A leucine lies at the heart of this site, on a helix it shares with charged residues, in a largely helical surface rich in arginine. The target is a cyclic nucleotide-binding/CBS domain-containing protein from Miltoncostaea, possibly a single domain of it, and the binder is a 71-residue minibinder. All structures and binding effects described here are computed, and none has been measured.

Target sequence: MDRSVSEVMADVKVRLSPDDSIRRAAARLRDARTGLAVVDADGGGVFTERDLLRAISEGVDLDSARVGDHMTPQPVAVSADTTLGEACDRMIERGVRHLLVAGADGAVTGVLNMRDVVGVLSGAAALGAVPPARGS

Starting binder sequence: GLSPEDRERKRRMVEAAREAQRRWPSMSSAERRAALRELIDLTLDLADRNPGDPEDTDRAMPVAIELALSL

The predicted pose of the binder on its target:
């Protein structure tokens, strides 16, 4: 499985400021039908559906609570030429469901979900375009 | 494949989402917050138990978000 993450990654659909309200973040995720937003914060950030639900469960005021206080800081990122196997190993090691994909200039250009990686690896093994692994 | 116990948790999550949606117009603010908290707790618990299979919570997370936006 030597395909690179850039061949299978999804576009970043939502980008947020750390100063955005939780209400605005929720609406942006809903409208774009995505579970993840990239936050333009120092050191990087992501704001996920799970972060959102956690904030709501804590009883925050959706209009005054800010993304920067509820986001996942310092997200795990890989380069665009990282292989799918390496990306999968990184997700397992770090206990994360997603990776950000950074371009040569360091800008986040994509997102890679565990579900998508598993789907590609399972499909590649089933298609016969890649020699089947022994015993699988 | 969910365990029998997790299939029951998923059923309760789906029921909580449907009940919250159905009753929402007649609920007080306090009732809405309590219903939303219950739905969220069920959803996050199932997601945490099944980290590689987000489809199990796919129906409930959008419902919870939509209800929260209508608070």
């Amino acid at each position: 499985m030597d395909r690179s993450v850039s061949e299978v990654m999804a576009d970043v659909k939502v980008r947020l400021s750390p100063d955005d309200s939780i209400r605005r973040a929720a609406a942006r995720l809903r409208d774009a039908r995505t579970g993840l937003a990239v936050v333009d914060a120092d050191g990087g950030g992501v704001f996920t559906e799970r972060d959102l639900l956690r904030a709501i469960s804590e009883g925050v005021d959706l209009d005054s609570a800010r993304v920067g206080d509820h986001m996942t800081p310092q997200p795990v990122a890989v380069s665009a030429d990282t292989t799918l196997g390496e990306a999968c190993d990184r997700m397992i090691e770090r206990g994360v469901r997603h990776l950000l994909v950074a371009g040569a200039d360091g800008a986040v250009t994509g997102v890679l979900n565990m579900r998508d990686v598993v789907g590609v690896l399972s499909g590649a093994a089933a298609l016969g375009a890649v020699p089947p692994a022994r015993g699988s | 494949g969910l365990s029998p116990e997790d299939r029951e948790r998923k059923r309760r999550m789906v029921e909580a989402a449907r009940e919250a949606q159905r009753r929402w117009p007649s609920m007080s603010s306090a009732e809405r917050r309590a219903a939303l908290r219950e739905l969220i707790d069920l959803t996050l618990d199932l997601a945490d138990r099944n980290p590689g299979d987000p489809e199990d919570t796919d129906r409930a997370m959008p419902v919870a978000i939509e209800l929260a936006l209508s608070l």

The binder presents its second and third helices and the loop between them to the target. All mutations are in the binder. Each variant is compared with the parent sequence, the best design up to that point, and its mutations are carried forward only if predicted binding improves.

## Variant 1: R37P and L44A

With R37P and L44A, both in helix 2, predicted binding is greatly reduced, and the complex has no reliable modelled arrangement. In the parent sequence, R37 only grazes target S57, while L44 rests against target R50 and L53. Alanine would remove much of that packing and proline could distort the helix, so either may be responsible.

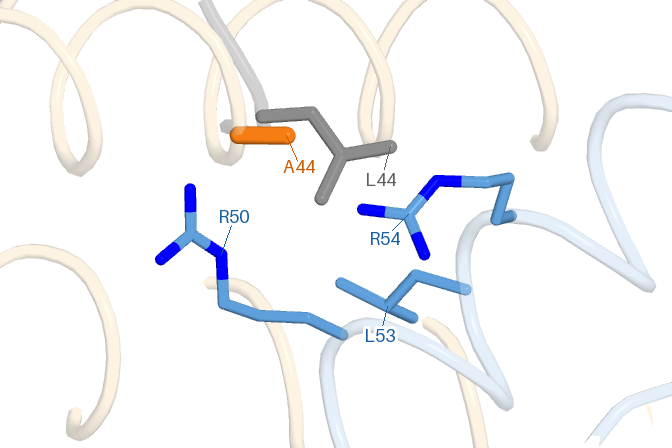
L44A overlaid on the parent's pose near target R50, L53 and R54, with the old side chain in gray, the new one in orange and target residues in blue. These views use one predicted model apiece and draw its polar contacts as dashes; the text follows the consensus of the predictions, so the two can differ.

## Variant 2: L46Y and A47Q

Predicted binding is improved by L46Y and A47Q in helix 2. Position 46 has no lasting contact with the target as either residue. A47 is at the edge of contact with target R50 and R97, whereas Q47 hydrogen-bonds to R50 and forms a backbone hydrogen bond with R97. A longer, neutral polar side chain plausibly suits these arginines, although a contribution from Y46 cannot be excluded. This variant becomes the parent sequence.

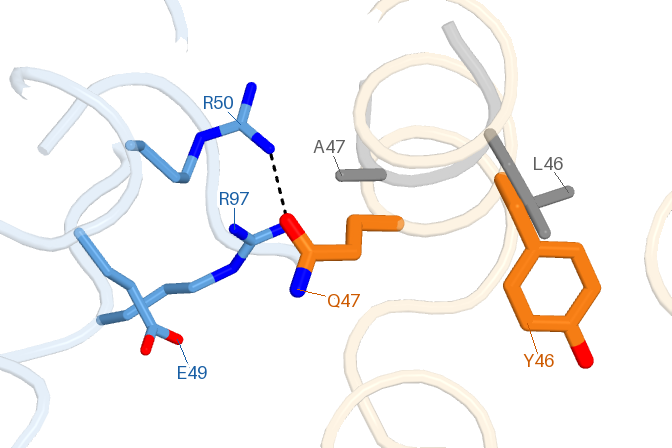
A47Q and L46Y, shown with target E49, R50 and R97.

## Variant 3: L36I and I65Y

Combining L36I in helix 2 with I65Y in helix 3 leaves predicted binding sharply reduced. Position 36 still touches target I56. I65 lies against target E49 and L52, while the larger tyrosine contacts target L29, R30 and L52 and hydrogen-bonds to E49. The binder shifts, losing the Q47 bond to target R50 and the packing of A68 on target I56. The ring may be too bulky here, but its effect is not isolated.

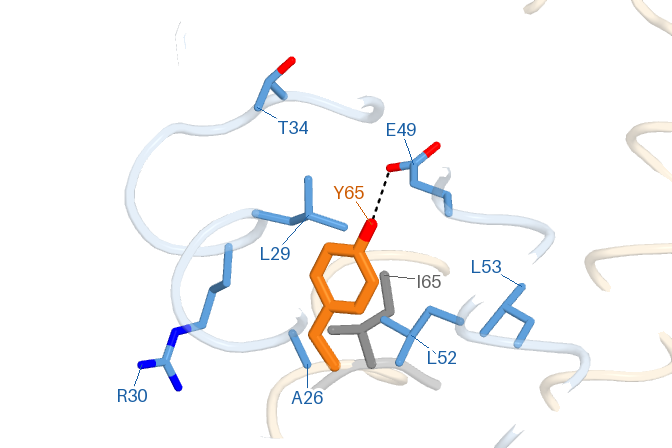
I65Y beside target L29, R30, E49 and L52.

## Variant 4: D53A and L69A

Predicted binding is strongly reduced with D53A in the loop and L69A in helix 3. Position 53 stays clear of the target. L69 covers target R23, A26, A27 and R30 and makes a backbone hydrogen bond with R23, but alanine keeps only the packing on A26 and R30. The salt bridge from E66 to target R30 also disappears. Added contacts from binder A64 and I65 apparently cannot make up for this, though D53A may also affect the loop.

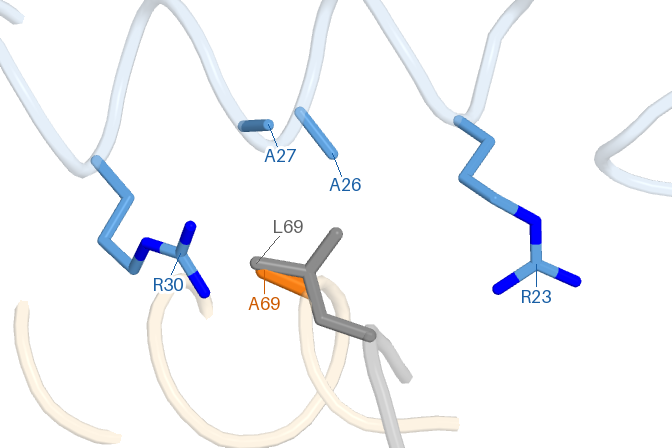
L69A with target R23, A26, A27 and R30.

## Variant 5: M61F and E66L

The helix 3 mutations M61F and E66L give greatly reduced predicted binding. Phenylalanine, like methionine, sits against target E49 and L53. Leucine cannot replace the salt bridge between E66 and target R30, and finds no other stable partner. The missing charge pair is the most visible cause, but the rigid ring may share the blame. Binder T57 newly touches target R115.

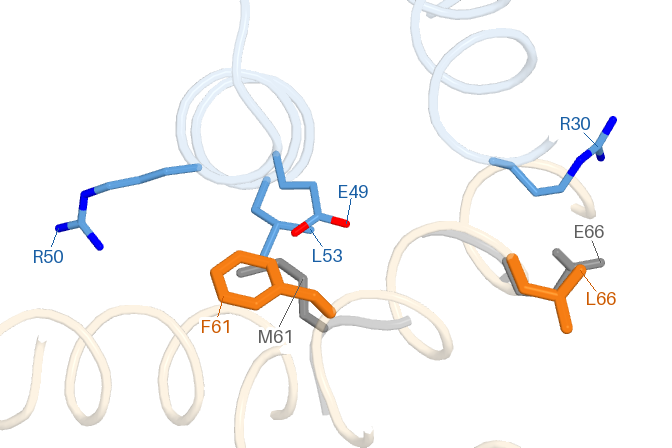
M61F and E66L near target R30, E49 and L53.

## Variant 6: P54E and M61Y

For P54E and M61Y in helix 3, predicted binding is again much reduced. P54 leans on target R115, whereas glutamate forms a salt bridge with target R97. Tyrosine retains the methionine's contacts with target E49 and L53. The contacts alone do not explain the loss; proline may help shape the start of the helix, or position 61 may need a flexible side chain.

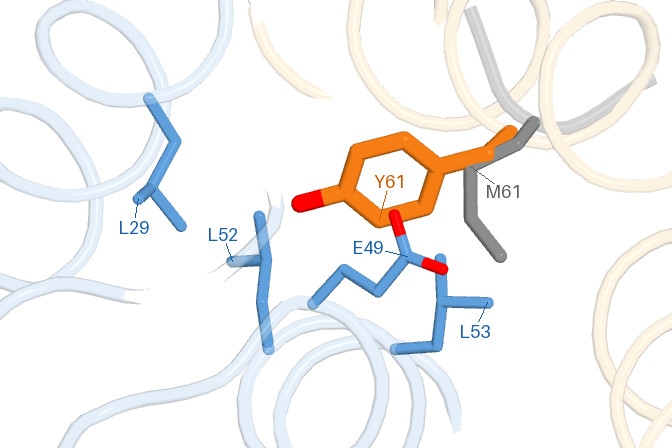
M61Y among target L29, E49, L52 and L53.

## Variant 7: T57N and L69Q

Predicted binding is steeply reduced when helix 3 carries T57N and L69Q. Neither residue at 57 engages the target consistently. Q69 keeps the backbone bond with target R23 and the contact with target A26, and hydrogen-bonds to target R30. However, the rest of the leucine's packing is lost, as is the E66 salt bridge to R30. Together with variant 4, this suggests a need for hydrophobic bulk at 69.

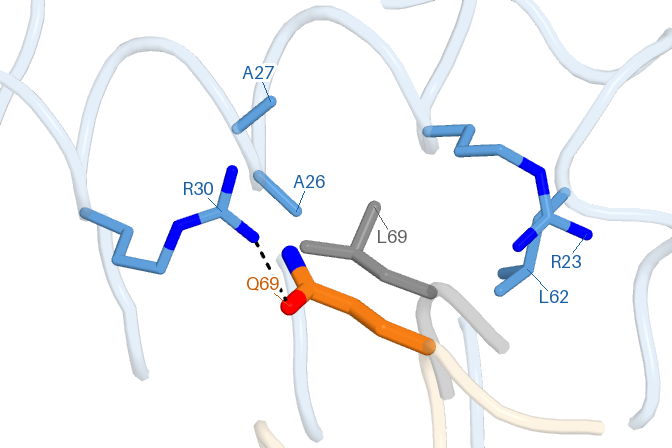
L69Q with target R23, A26, A27 and R30.

## Variant 8: D48R

With D48R alone, in helix 2, predicted binding is reduced. The aspartate forms a salt bridge with target R50, and the arginine makes no persistent contact. Reversing the charge probably replaces an attraction with repulsion from this basic surface.

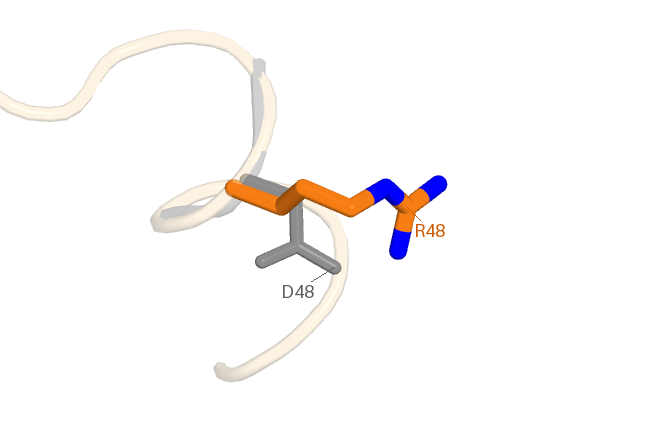
D48R, with the earlier binder overlaid on the new pose and no target residue near enough to draw.

## Variant 9: L44W and I65N

L44W and I65N together leave predicted binding greatly reduced, with no dependable placement of the binder. In the parent sequence, L44 of helix 2 contacts target R50 and L53, and I65 of helix 3 contacts target E49 and L52. Tryptophan may crowd the first patch and asparagine may be too polar for the second, but no new contacts can be assigned.

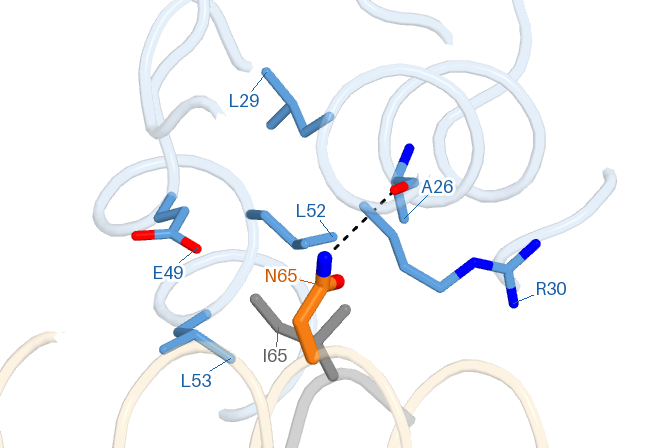
I65N near target A26, R30, E49 and L52.

## Variant 10: L44Y and P51Q

Predicted binding is heavily reduced by L44Y in helix 2 and P51Q in the loop. Tyrosine preserves the leucine's packing on target R50 and L53 and adds hydrogen bonds to the backbone of target R50 and R54. Position 51 remains marginal to target R97, while binder G52 gains a backbone hydrogen bond with target R115. These gains leave the outcome unexplained, though a strained fit of the ring is possible.

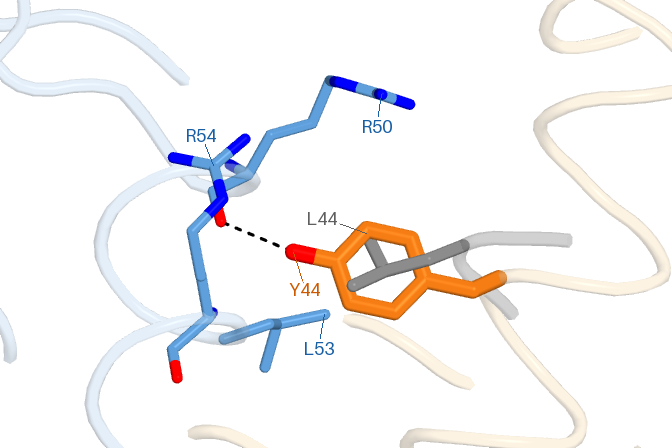
L44Y against target R50, L53 and R54.

## Variant 11: A64E

The single helix 3 mutation A64E results in reduced predicted binding. Alanine only brushes target L53, whereas glutamate presses against it, and binder P51 gains contact with target M114. Placing a carboxylate against a leucine likely costs more in lost hydration than the packing returns.

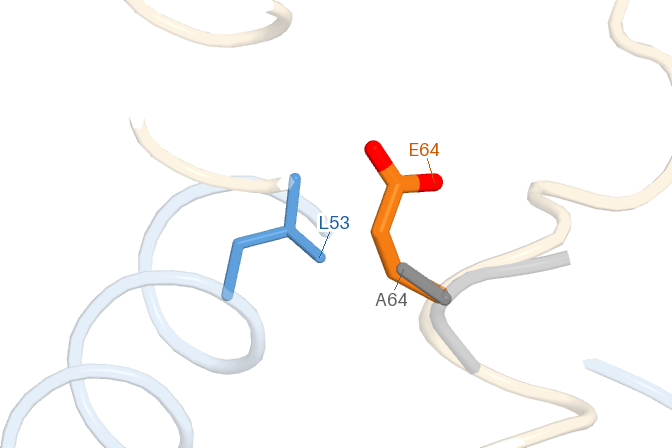
A64E next to target L53.

## Variant 12: I40M

Predicted binding is greatly reduced by I40M alone. From helix 2, isoleucine spans target L53, I56 and S57, but methionine reaches only L53. The binder moves: L44 leaves target L53, Q47 loses its bond to target R50, and I65 leaves target L52. New contacts from R37 to target S57 and from P51 to target V118 do not compensate. The branched shape of isoleucine appears to seat the whole interface.

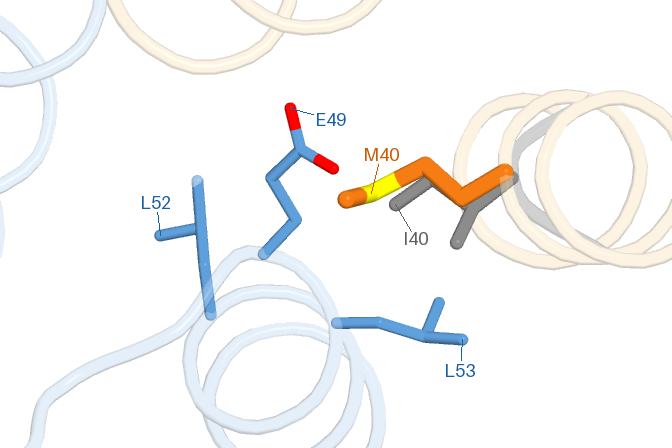
I40M near target E49, L52 and L53, with the earlier binder overlaid on the new pose.

## Variant 13: A64G and I65L

With A64G and I65L in helix 3, predicted binding is far reduced. Glycine gives up the alanine's slight contact with target L53 and may loosen the helix. Leucine keeps target L52 but exchanges target E49 for A26 and R30. Either change could be at fault, and the loss occurs despite a new salt bridge from D58 to target R115.

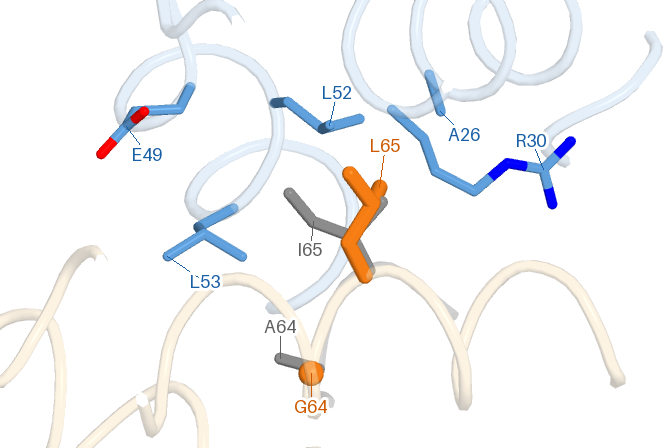
I65L and A64G with target A26, R30, E49, L52 and L53.

## Variant 14: R37V and I65M

R37V in helix 2 and I65M in helix 3 yield strongly reduced predicted binding. Position 37 remains peripheral. Methionine keeps the isoleucine's contacts with target E49 and L52 and extends to target A26 and L29. Binder L71 gains a backbone hydrogen bond with target R23, but A68 lifts off target I56. The longer side chain may displace the helix, although valine's weak helix preference could also matter.

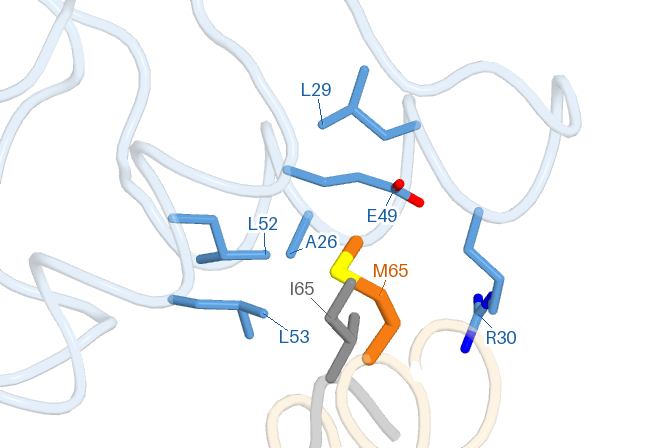
I65M among target A26, L29, E49 and L52.

## Variant 15: T57D

Predicted binding is essentially unchanged by T57D in helix 3. Threonine has no regular partner, while aspartate forms a salt bridge with target R115. Competition from water may leave this pair with little net value. The parent sequence is retained.

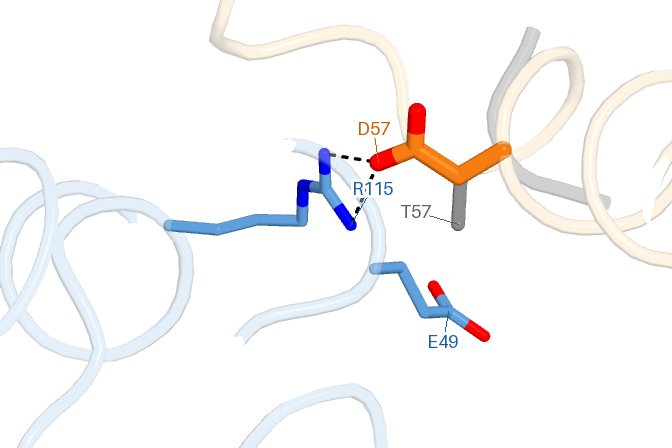
T57D with target E49 and R115.

## Variant 16: P62Q

With P62Q, predicted binding is improved. Neither residue holds a contact with the target, but nearby D58 gains a salt bridge to target R115. The benefit is probably indirect: glutamine restores the backbone hydrogen-bond donor that proline lacks, which may make helix 3 more regular. P62Q joins the parent sequence.

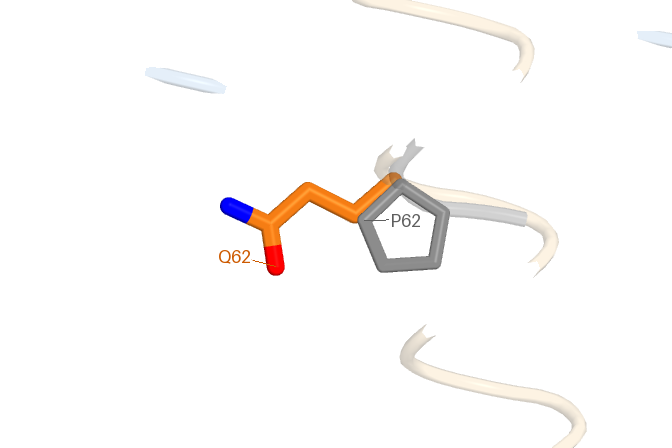
P62Q, with no target residue close enough to be shown.

## Variant 17: P51L and E66D

P51L in the loop and E66D in helix 3 leave predicted binding about unchanged. Position 51 loses its faint contact with target R97. E66 packs against target R30 and forms a salt bridge with it, whereas the shorter aspartate scarcely reaches it; L69 meanwhile gains packing on target R23. The salt bridge thus seems dispensable here, at least with an acidic residue still nearby. Neither mutation is kept.

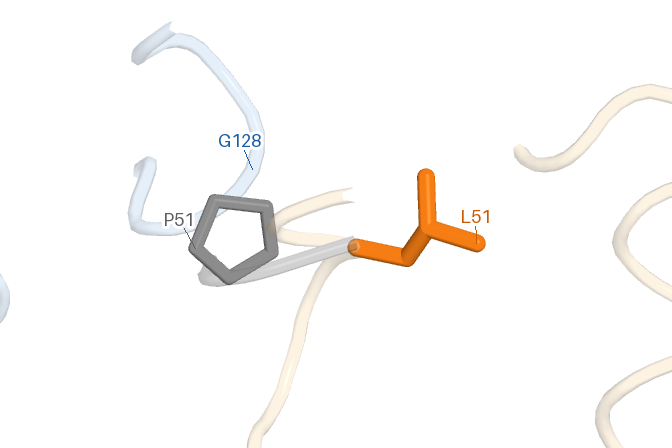
P51L near target G128, with the earlier binder overlaid on the new pose.

## Variant 18: G52L and T57S

Predicted binding is improved with G52L in the loop and T57S in helix 3. Glycine just skims target V118, while leucine packs against target I92. Serine comes faintly into contact with target R97, where threonine had no steady partner. Elsewhere, P54 gains packing on target V118, Q62 hydrogen-bonds to target E49, and D58 replaces D48 in a salt bridge with R97. The added hydrophobic contact is a plausible cause, though the mutations are not separated. Both are carried forward.

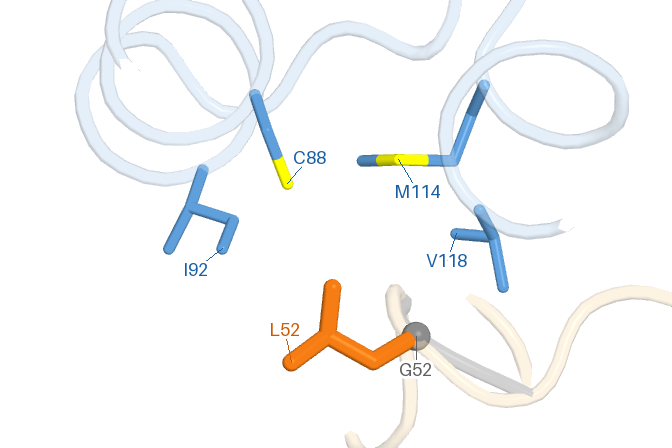
G52L with target C88, I92, M114 and V118, with the earlier binder overlaid on the new pose.

## The resulting design

Variant 18 is the best design overall, carrying L46Y, A47Q, G52L, T57S and P62Q. Its predicted binding is greatly improved over the starting sequence, and its interface is modelled with confidence.

Final binder sequence: GLSPEDRERKRRMVEAAREAQRRWPSMSSAERRAALRELIDLTLDYQDRNPLDPEDSDRAMQVAIELALSL

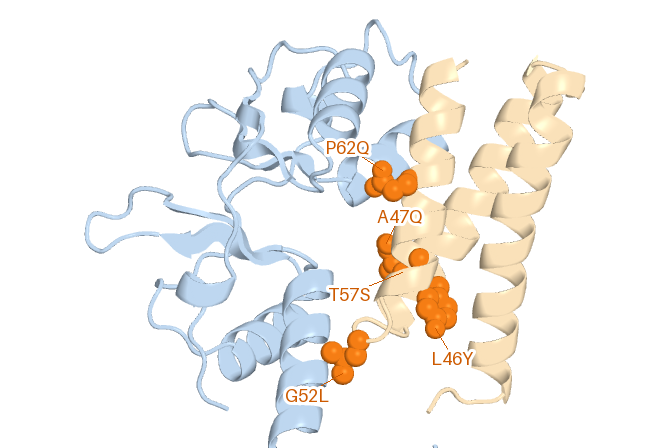
The final complex, with the target in pale blue, the binder in pale orange and side chains that differ from the start as orange spheres.

## What the target wants from a binder

The predictions favor closely fitted aliphatic side chains around target L52, L53 and I56, supplied by binder I40, L44, M61, I65 and A68. L69 extends this surface over target A26 and R30, and binder L52 adds a patch on target I92, with P54 against target V118. The evidence is clearest for I40, since the other large hydrophobic positions change only in pairs.

Around this core, the predictions favor acidic or neutral polar partners for the target's arginines: Q47 and D48 for R50, D58 for R97 and R115, and an acidic residue at 66 near R30. Glutamine is preferred to proline at 62.

They disfavor positive charge at 48, glutamate at 64 and methionine at 40 and, more tentatively, aromatic rings at 44, 61 or 65 and small or polar residues at 69. An extra hydrogen bond or salt bridge does not by itself improve predicted binding, least of all when it disturbs the central packing.